# Side-chain substitutions in a minibinder against competence protein ComFB

The target, competence protein ComFB from Cyanophyceae: MSKKLLNLTLPIVLEEIENVLATYPKYPYQQAFSVSELRQDLVAYVLSRVPNKYAAVEETEPFVYQMGSSVYSSKQMLDIENCIHIGIQDILHVYHQTASRLARSLSTSHLAS

The starting design, a minibinder of 65 residues: MISPEEWEKMTLKELVRELLKEAREKNPEAAERAQDFFDKKVKEEGESAFLLFLMYMILMSILEN

The site on ComFB comprised a loop carrying Lys26 and Tyr27, a largely hydrophobic patch around Ala32, Val35, Leu38 and Tyr95 with Glu37 beside it, and a helical surface running from His96 to Ser107. In the starting design, the binder's first two helices and their connecting loop met the target loop, helix 4 lay across the patch and along the target helix, and helix 3 reached that helix's far end. Every structure here, like every gain, loss or unchanged result, was estimated by computation rather than measured.

## 1. R33D

R33D, in helix 3, came out level with the starting design in the prediction and was not kept. The arginine had hydrogen-bonded to target Ser109 and the backbone of Leu106. Aspartate gave up those bonds but still rested against Leu106 and bonded to target His110, which may have offset the loss.

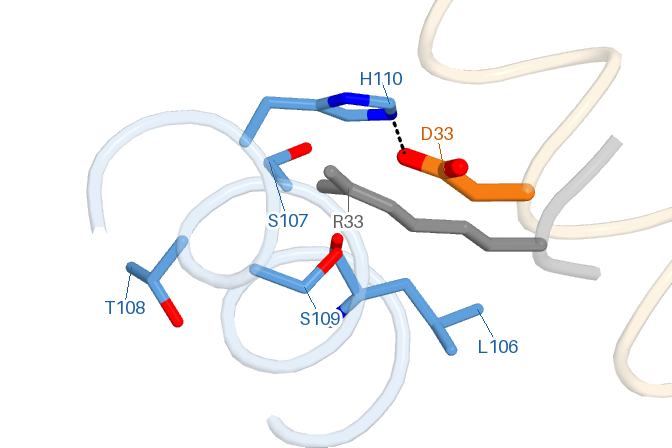
R33D beside target Leu106, Ser109 and His110, with the old side chain in gray, the new one in orange and target residues in blue. In every panel, a dashed line is a polar contact in that particular model; the text follows the consensus of the predictions, so the two can differ.

## 2. P4Q+N27Y+E29K+F50K

The prediction put P4Q+N27Y+E29K+F50K ahead, making it the running best. The new residues at binder positions 4, 27 and 29 made no lasting contact with the target. In helix 4, Phe50 had lain against target Val35, Glu37, Leu38 and Tyr95, and lysine retained Glu37 and Tyr95. A long side chain with a positive tip plausibly suited this acidic edge of the hydrophobic patch, although none of the four substitutions could be credited individually.

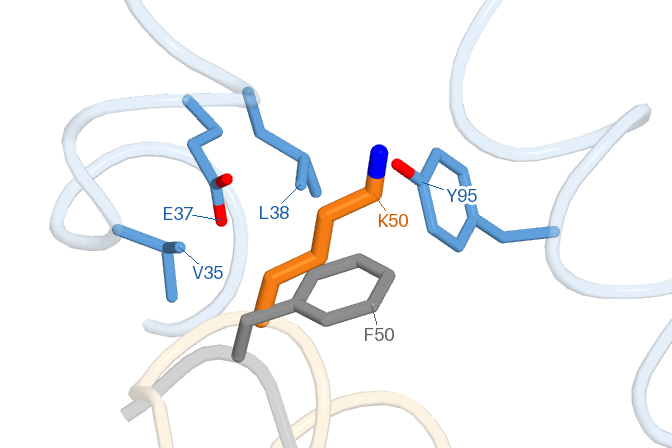
F50K with target Val35, Glu37, Leu38 and Tyr95.

## 3. T11D

T11D made no appreciable difference to the prediction, and threonine stayed. Neither residue held a persistent contact with ComFB from this position between helices 1 and 2, so the added charge apparently had little to act on.

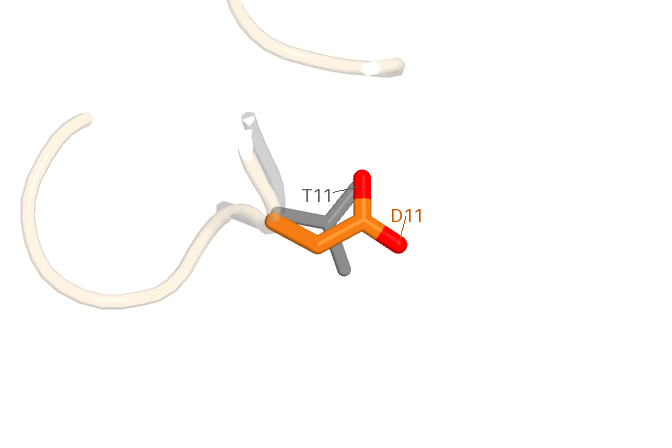
T11D, with no target residue near enough to be drawn.

## 4. F53I

With F53I, in helix 4, the design came out far behind the running best. Binder Phe53 had nestled among target Ala32, Leu38, Leu92 and Tyr95, whereas isoleucine reached only the first two. The shorter, branched side chain probably underfilled the patch, and new contacts from binder Lys50 and Leu54 did not compensate.

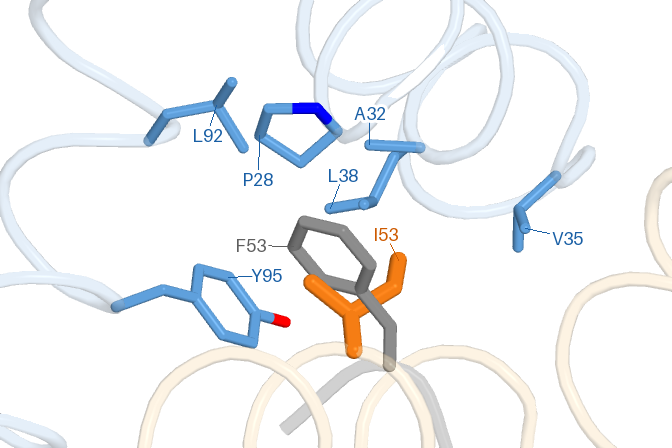
F53I with target Ala32, Leu38, Leu92 and Tyr95.

## 5. F53Y

F53Y fell far behind in the prediction, so phenylalanine remained. Tyrosine touched the same target residues, and the contacts therefore did not explain the result. One possibility was that its hydroxyl was costly to bury in nonpolar surroundings without a hydrogen-bonding partner.

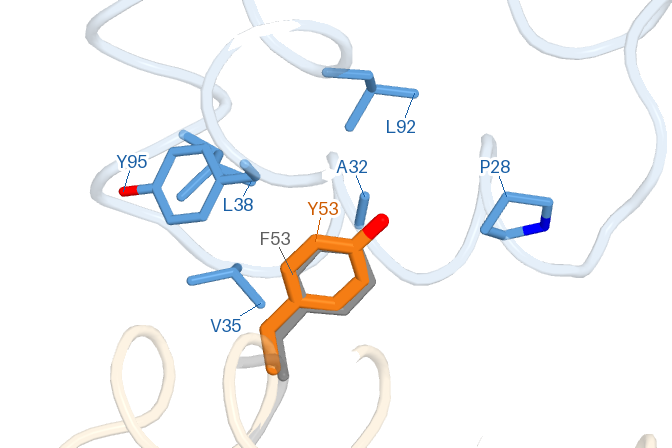
F53Y with target Ala32, Leu38, Leu92 and Tyr95.

## 6. L12F+L15T+A30V+L54P

L12F+L15T+A30V+L54P finished far behind and was discarded. Binder Leu12, Leu15, Ala30 and Leu54 had met target Gln31, Tyr27, Ser107 and Ala99, respectively, but the variant could not be placed reliably on ComFB. Proline lacks the amide hydrogen that a helix needs and may have disrupted helix 4, though its effect was not isolated.

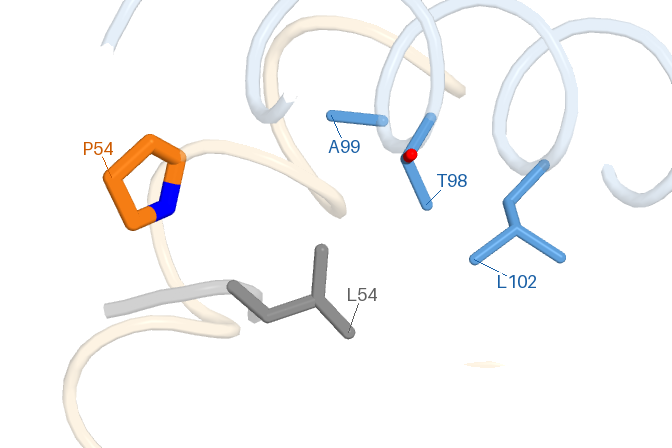
L54P near target Thr98, Ala99 and Leu102, with the variant superimposed on the earlier design's pose.

## 7. R33S

R33S came out behind in the prediction and was dropped. Serine preserved both the packing against target Leu106 and the hydrogen bond to its backbone, and binder Phe37 gained a contact with the same leucine. Nothing in these contacts accounted for the decline.

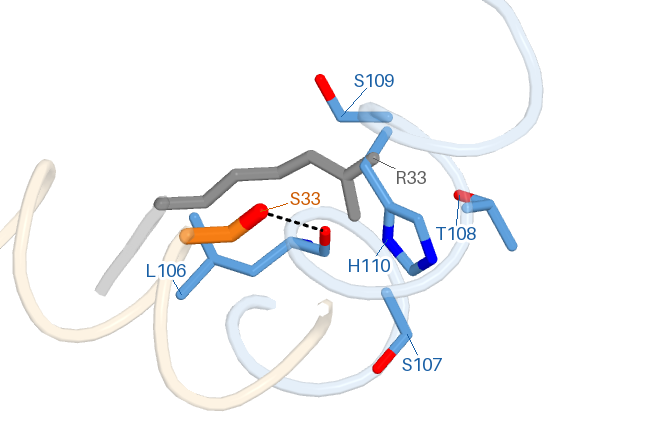
R33S beside the target segment from Leu106 to His110.

## 8. W7Y+A30Y+R33E+K50R

W7Y+A30Y+R33E+K50R left the design far behind the running best. Binder Arg50 formed salt bridges with target Glu37 and Asp41, but both ends of the interface lost contacts. In helix 1, Tyr7 lacked the tryptophan's hold on target Tyr27. In helix 3, Glu33 lost the hydrogen bond to target Leu106, while position 30 shifted from target Ser107 onto that leucine. Binder Ile58 and Ile62 also left target Ala103. These losses may have outweighed the salt bridges, but no single substitution could be blamed.

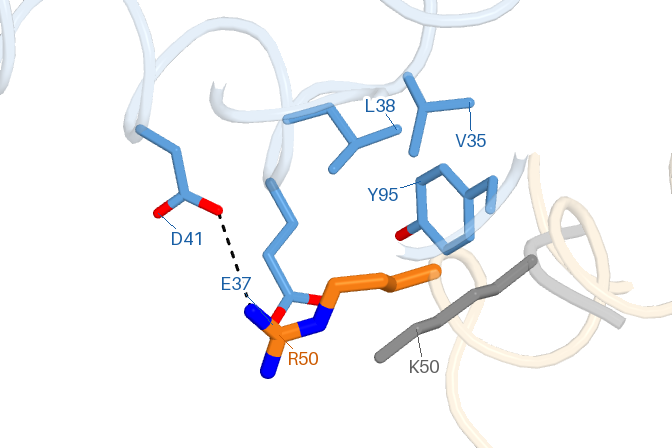
K50R with target Glu37, Leu38, Asp41 and Tyr95.

## 9. L12I+A30K+F53L+S61I

The prediction placed L12I+A30K+F53L+S61I behind, and the set was not adopted. Binder position 12 moved from target Gln31 to Val35, and Lys30 stayed against target Ser107. In helix 4, Leu53 failed to reach target Leu92, and Ile61 settled against target Ala99, Ser100 and Ala103 while its neighbour Ile62 lost Ala103. Extra bulk at position 61 may thus have displaced existing packing, although the four effects could not be separated.

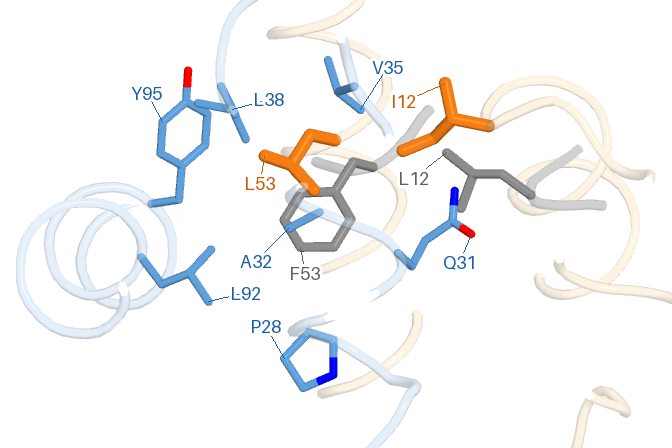
F53L and L12I with target Gln31, Ala32, Val35, Leu38, Leu92 and Tyr95.

## 10. S61A

S61A came out ahead in the prediction and joined the running best. Serine and alanine both merely grazed target Ala99, Ser100 and Ala103, so no new contact explained the gain. Alanine favors helices and carries no hydroxyl to desolvate, and either property might have helped helix 4 lie against this surface of small residues.

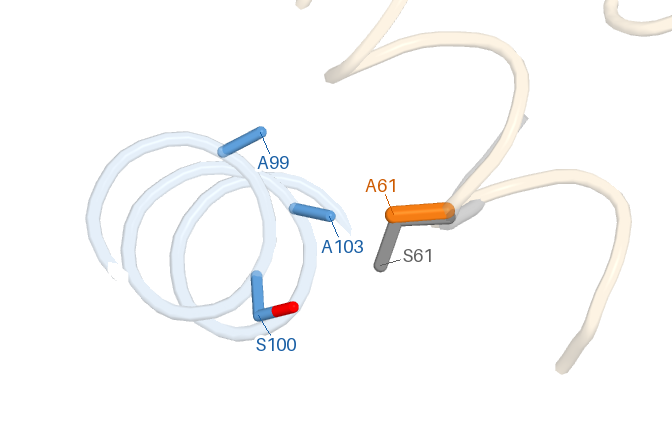
S61A opposite target Ala99, Ser100 and Ala103.

## 11. W7M

W7M moved the design ahead and was carried forward. Methionine kept the packing against target Tyr27, though not the backbone hydrogen bond. Around it, binder Gln4 gained a bond to the backbone of target Tyr27, and binder Glu8 and Met10 gained bonds to target Lys26. A slimmer, flexible side chain may have let helix 1 settle better against the target loop. Farther away, binder Ala49 lost contact with target Val35, as did binder Phe53 with target Tyr95.

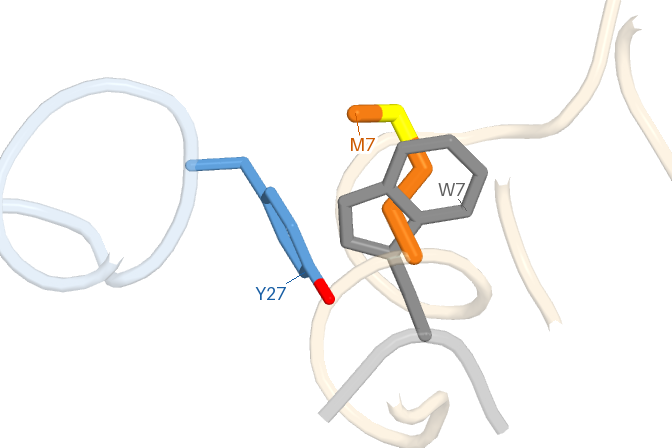
W7M beside target Tyr27, with the old binder superimposed on the new pose.

## 12. Y56W

Y56W, in helix 4, ended behind the running best and was rejected. Tyrosine had touched target Tyr27 and Pro28, whereas tryptophan touched only Pro28. The hydrogen bonds newly made by binder Gln4, Glu8 and Met10 also disappeared, suggesting that the larger ring disturbed the fit around the target loop.

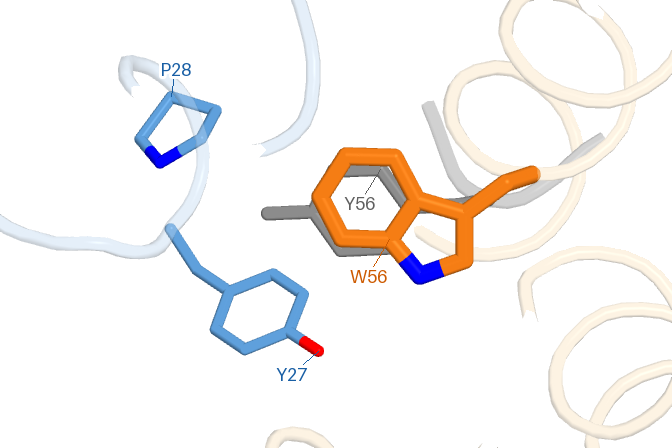
Y56W with target Tyr27 and Pro28.

## 13. L12I

On its own, L12I drew roughly level in the prediction, and leucine was retained. This helix 2 position kept its backbone hydrogen bond to target Tyr27 and its contact with Gln31, and added packing against that tyrosine. A main-chain bond can survive a conservative side-chain exchange, which may explain the tolerance.

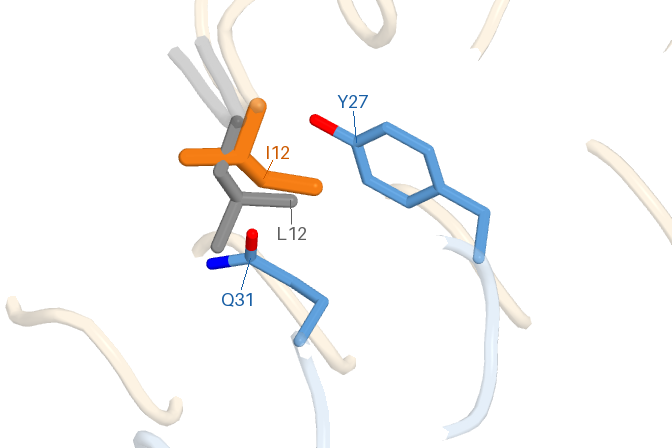
L12I with target Tyr27 and Gln31.

## 14. Q4W

Q4W, in helix 1, came out behind and was set aside. Glutamine had hydrogen-bonded to the backbone of target Tyr27, while tryptophan found no stable partner. The substitution seemed to exchange a useful polar contact for hydrophobic surface that the target did not cover.

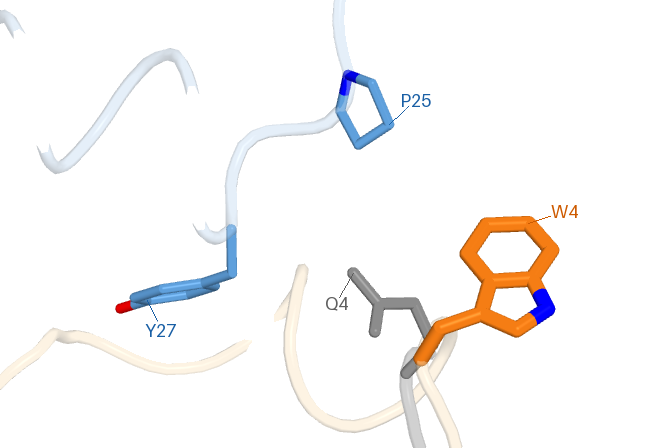
Q4W near target Pro25 and Tyr27.

## 15. R33K

With R33K the design dropped behind in the prediction, so arginine stayed. Lysine lay against target Leu106 and Ser109 without bonding to the Leu106 backbone, and binder Ala30 lost target Ser107. Positive charge alone was evidently insufficient. Nor could the missing bond be the whole explanation, since serine had kept it and fallen behind, while aspartate had lost it and stayed level.

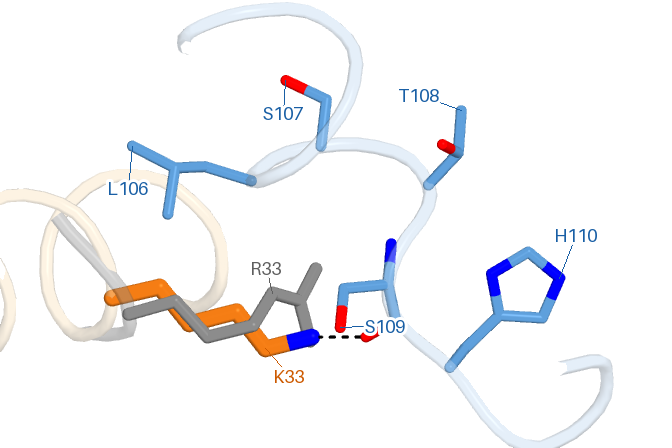
R33K with target Leu106, Ser107 and Ser109.

## 16. K50T

K50T trailed the running best and was not kept. By this round, binder Lys50 lay along target Val35, Glu37 and Tyr95 and formed a salt bridge with Glu37. Threonine only brushed Val35 and Glu37, implying that reach, positive charge or both mattered here.

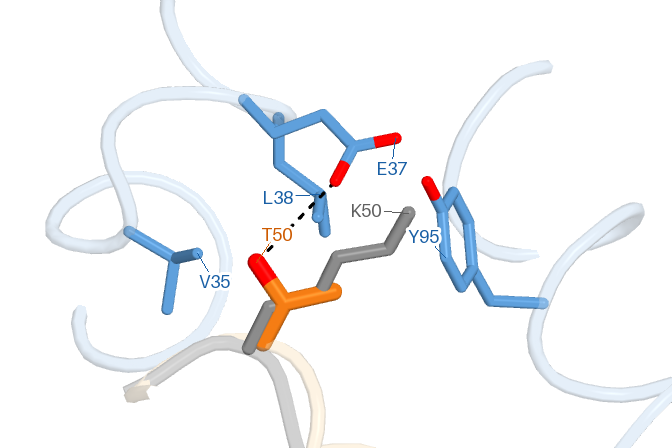
K50T with target Val35, Glu37, Leu38 and Tyr95.

## 17. L12F+A30D+A61V+N65D

L12F+A30D+A61V+N65D came out far behind in the prediction and was discarded. Several contacts were nevertheless added: binder Phe12 packed against target Tyr27, binder Asp30 bonded to the backbone of target Thr108, and binder Val61 pressed on target Ala99, Ser100 and Ala103. The binder's terminal residue 65 remained unengaged. Meanwhile, binder Thr11 lost its backbone bond to target Tyr27, and binder Ile62 lost target Ala103. The latter echoed round 9 and hinted at crowding by position 61, without establishing the cause.

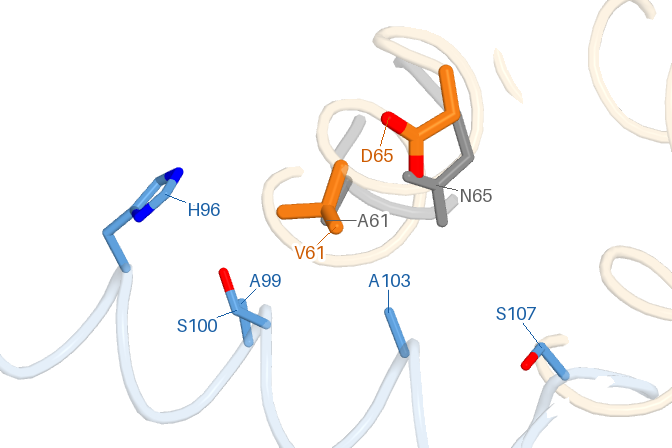
A61V and N65D with target His96, Ala99, Ser100, Ala103 and Ser107.

## 18. L12I+A49N+F53E+I62V

The prediction put L12I+A49N+F53E+I62V far behind, leaving the running best unchanged. Binder Ile12 behaved as in round 13, binder Asn49 gained hydrogen bonds to target Gln31 and Ser34, and the shorter Val62 scarcely reached target Ala103. Binder Glu53 lost the phenylalanine's contacts with target Pro28, Leu38 and Leu92, while picking up Val35 and Tyr95. A charge in the hydrophobic patch was a likely liability, given rounds 4 and 5, but it was not tested alone.

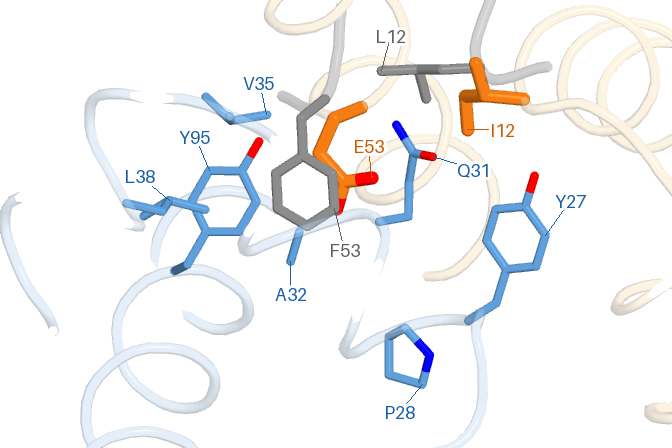
F53E and L12I with target Tyr27, Pro28, Gln31, Ala32, Val35, Leu38 and Tyr95.

## The final design and the preferences of the site

The best design overall emerged from round 11 and carried P4Q+W7M+N27Y+E29K+F50K+S61A. It came out far ahead of the start in the prediction, with a confidently modelled interface.

Its sequence: MISQEEMEKMTLKELVRELLKEAREKYPKAAERAQDFFDKKVKEEGESAKLLFLMYMILMAILEN

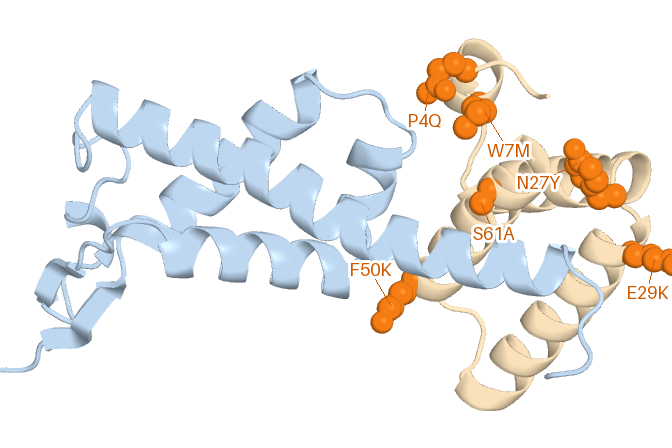
The whole final complex, with the target in pale blue, the binder in pale orange and side chains that differ from the start as orange spheres.

At the centre of the interface, the predictions favored phenylalanine at binder position 53, against target Pro28, Gln31, Ala32, Leu38 and Leu92. Beside it they favored a long, positive lysine at position 50, paired with target Glu37. Farther along helix 4, a small alanine suited position 61, while the hydrophobic Met57, Ile58 and Ile62 covered the target helix from Tyr95 to Ala103, although these three were never varied individually.

Around target Lys26 and Tyr27, the predictions favored hydrogen bonds involving the backbone, supported by moderately sized side chains: glutamine at binder position 4, methionine at 7, leucine or isoleucine at 12, and tyrosine at 56. Near target Leu106, binder Arg33 was matched only by aspartate among the residues tried.

The predictions argued against isoleucine or tyrosine at binder position 53, tryptophan at 4, 7 or 56, threonine at 50, and serine or lysine at 33. Less certainly, because they appeared only in combinations, a charge at 53, proline within helix 4 and branched side chains at 61 were also choices to avoid.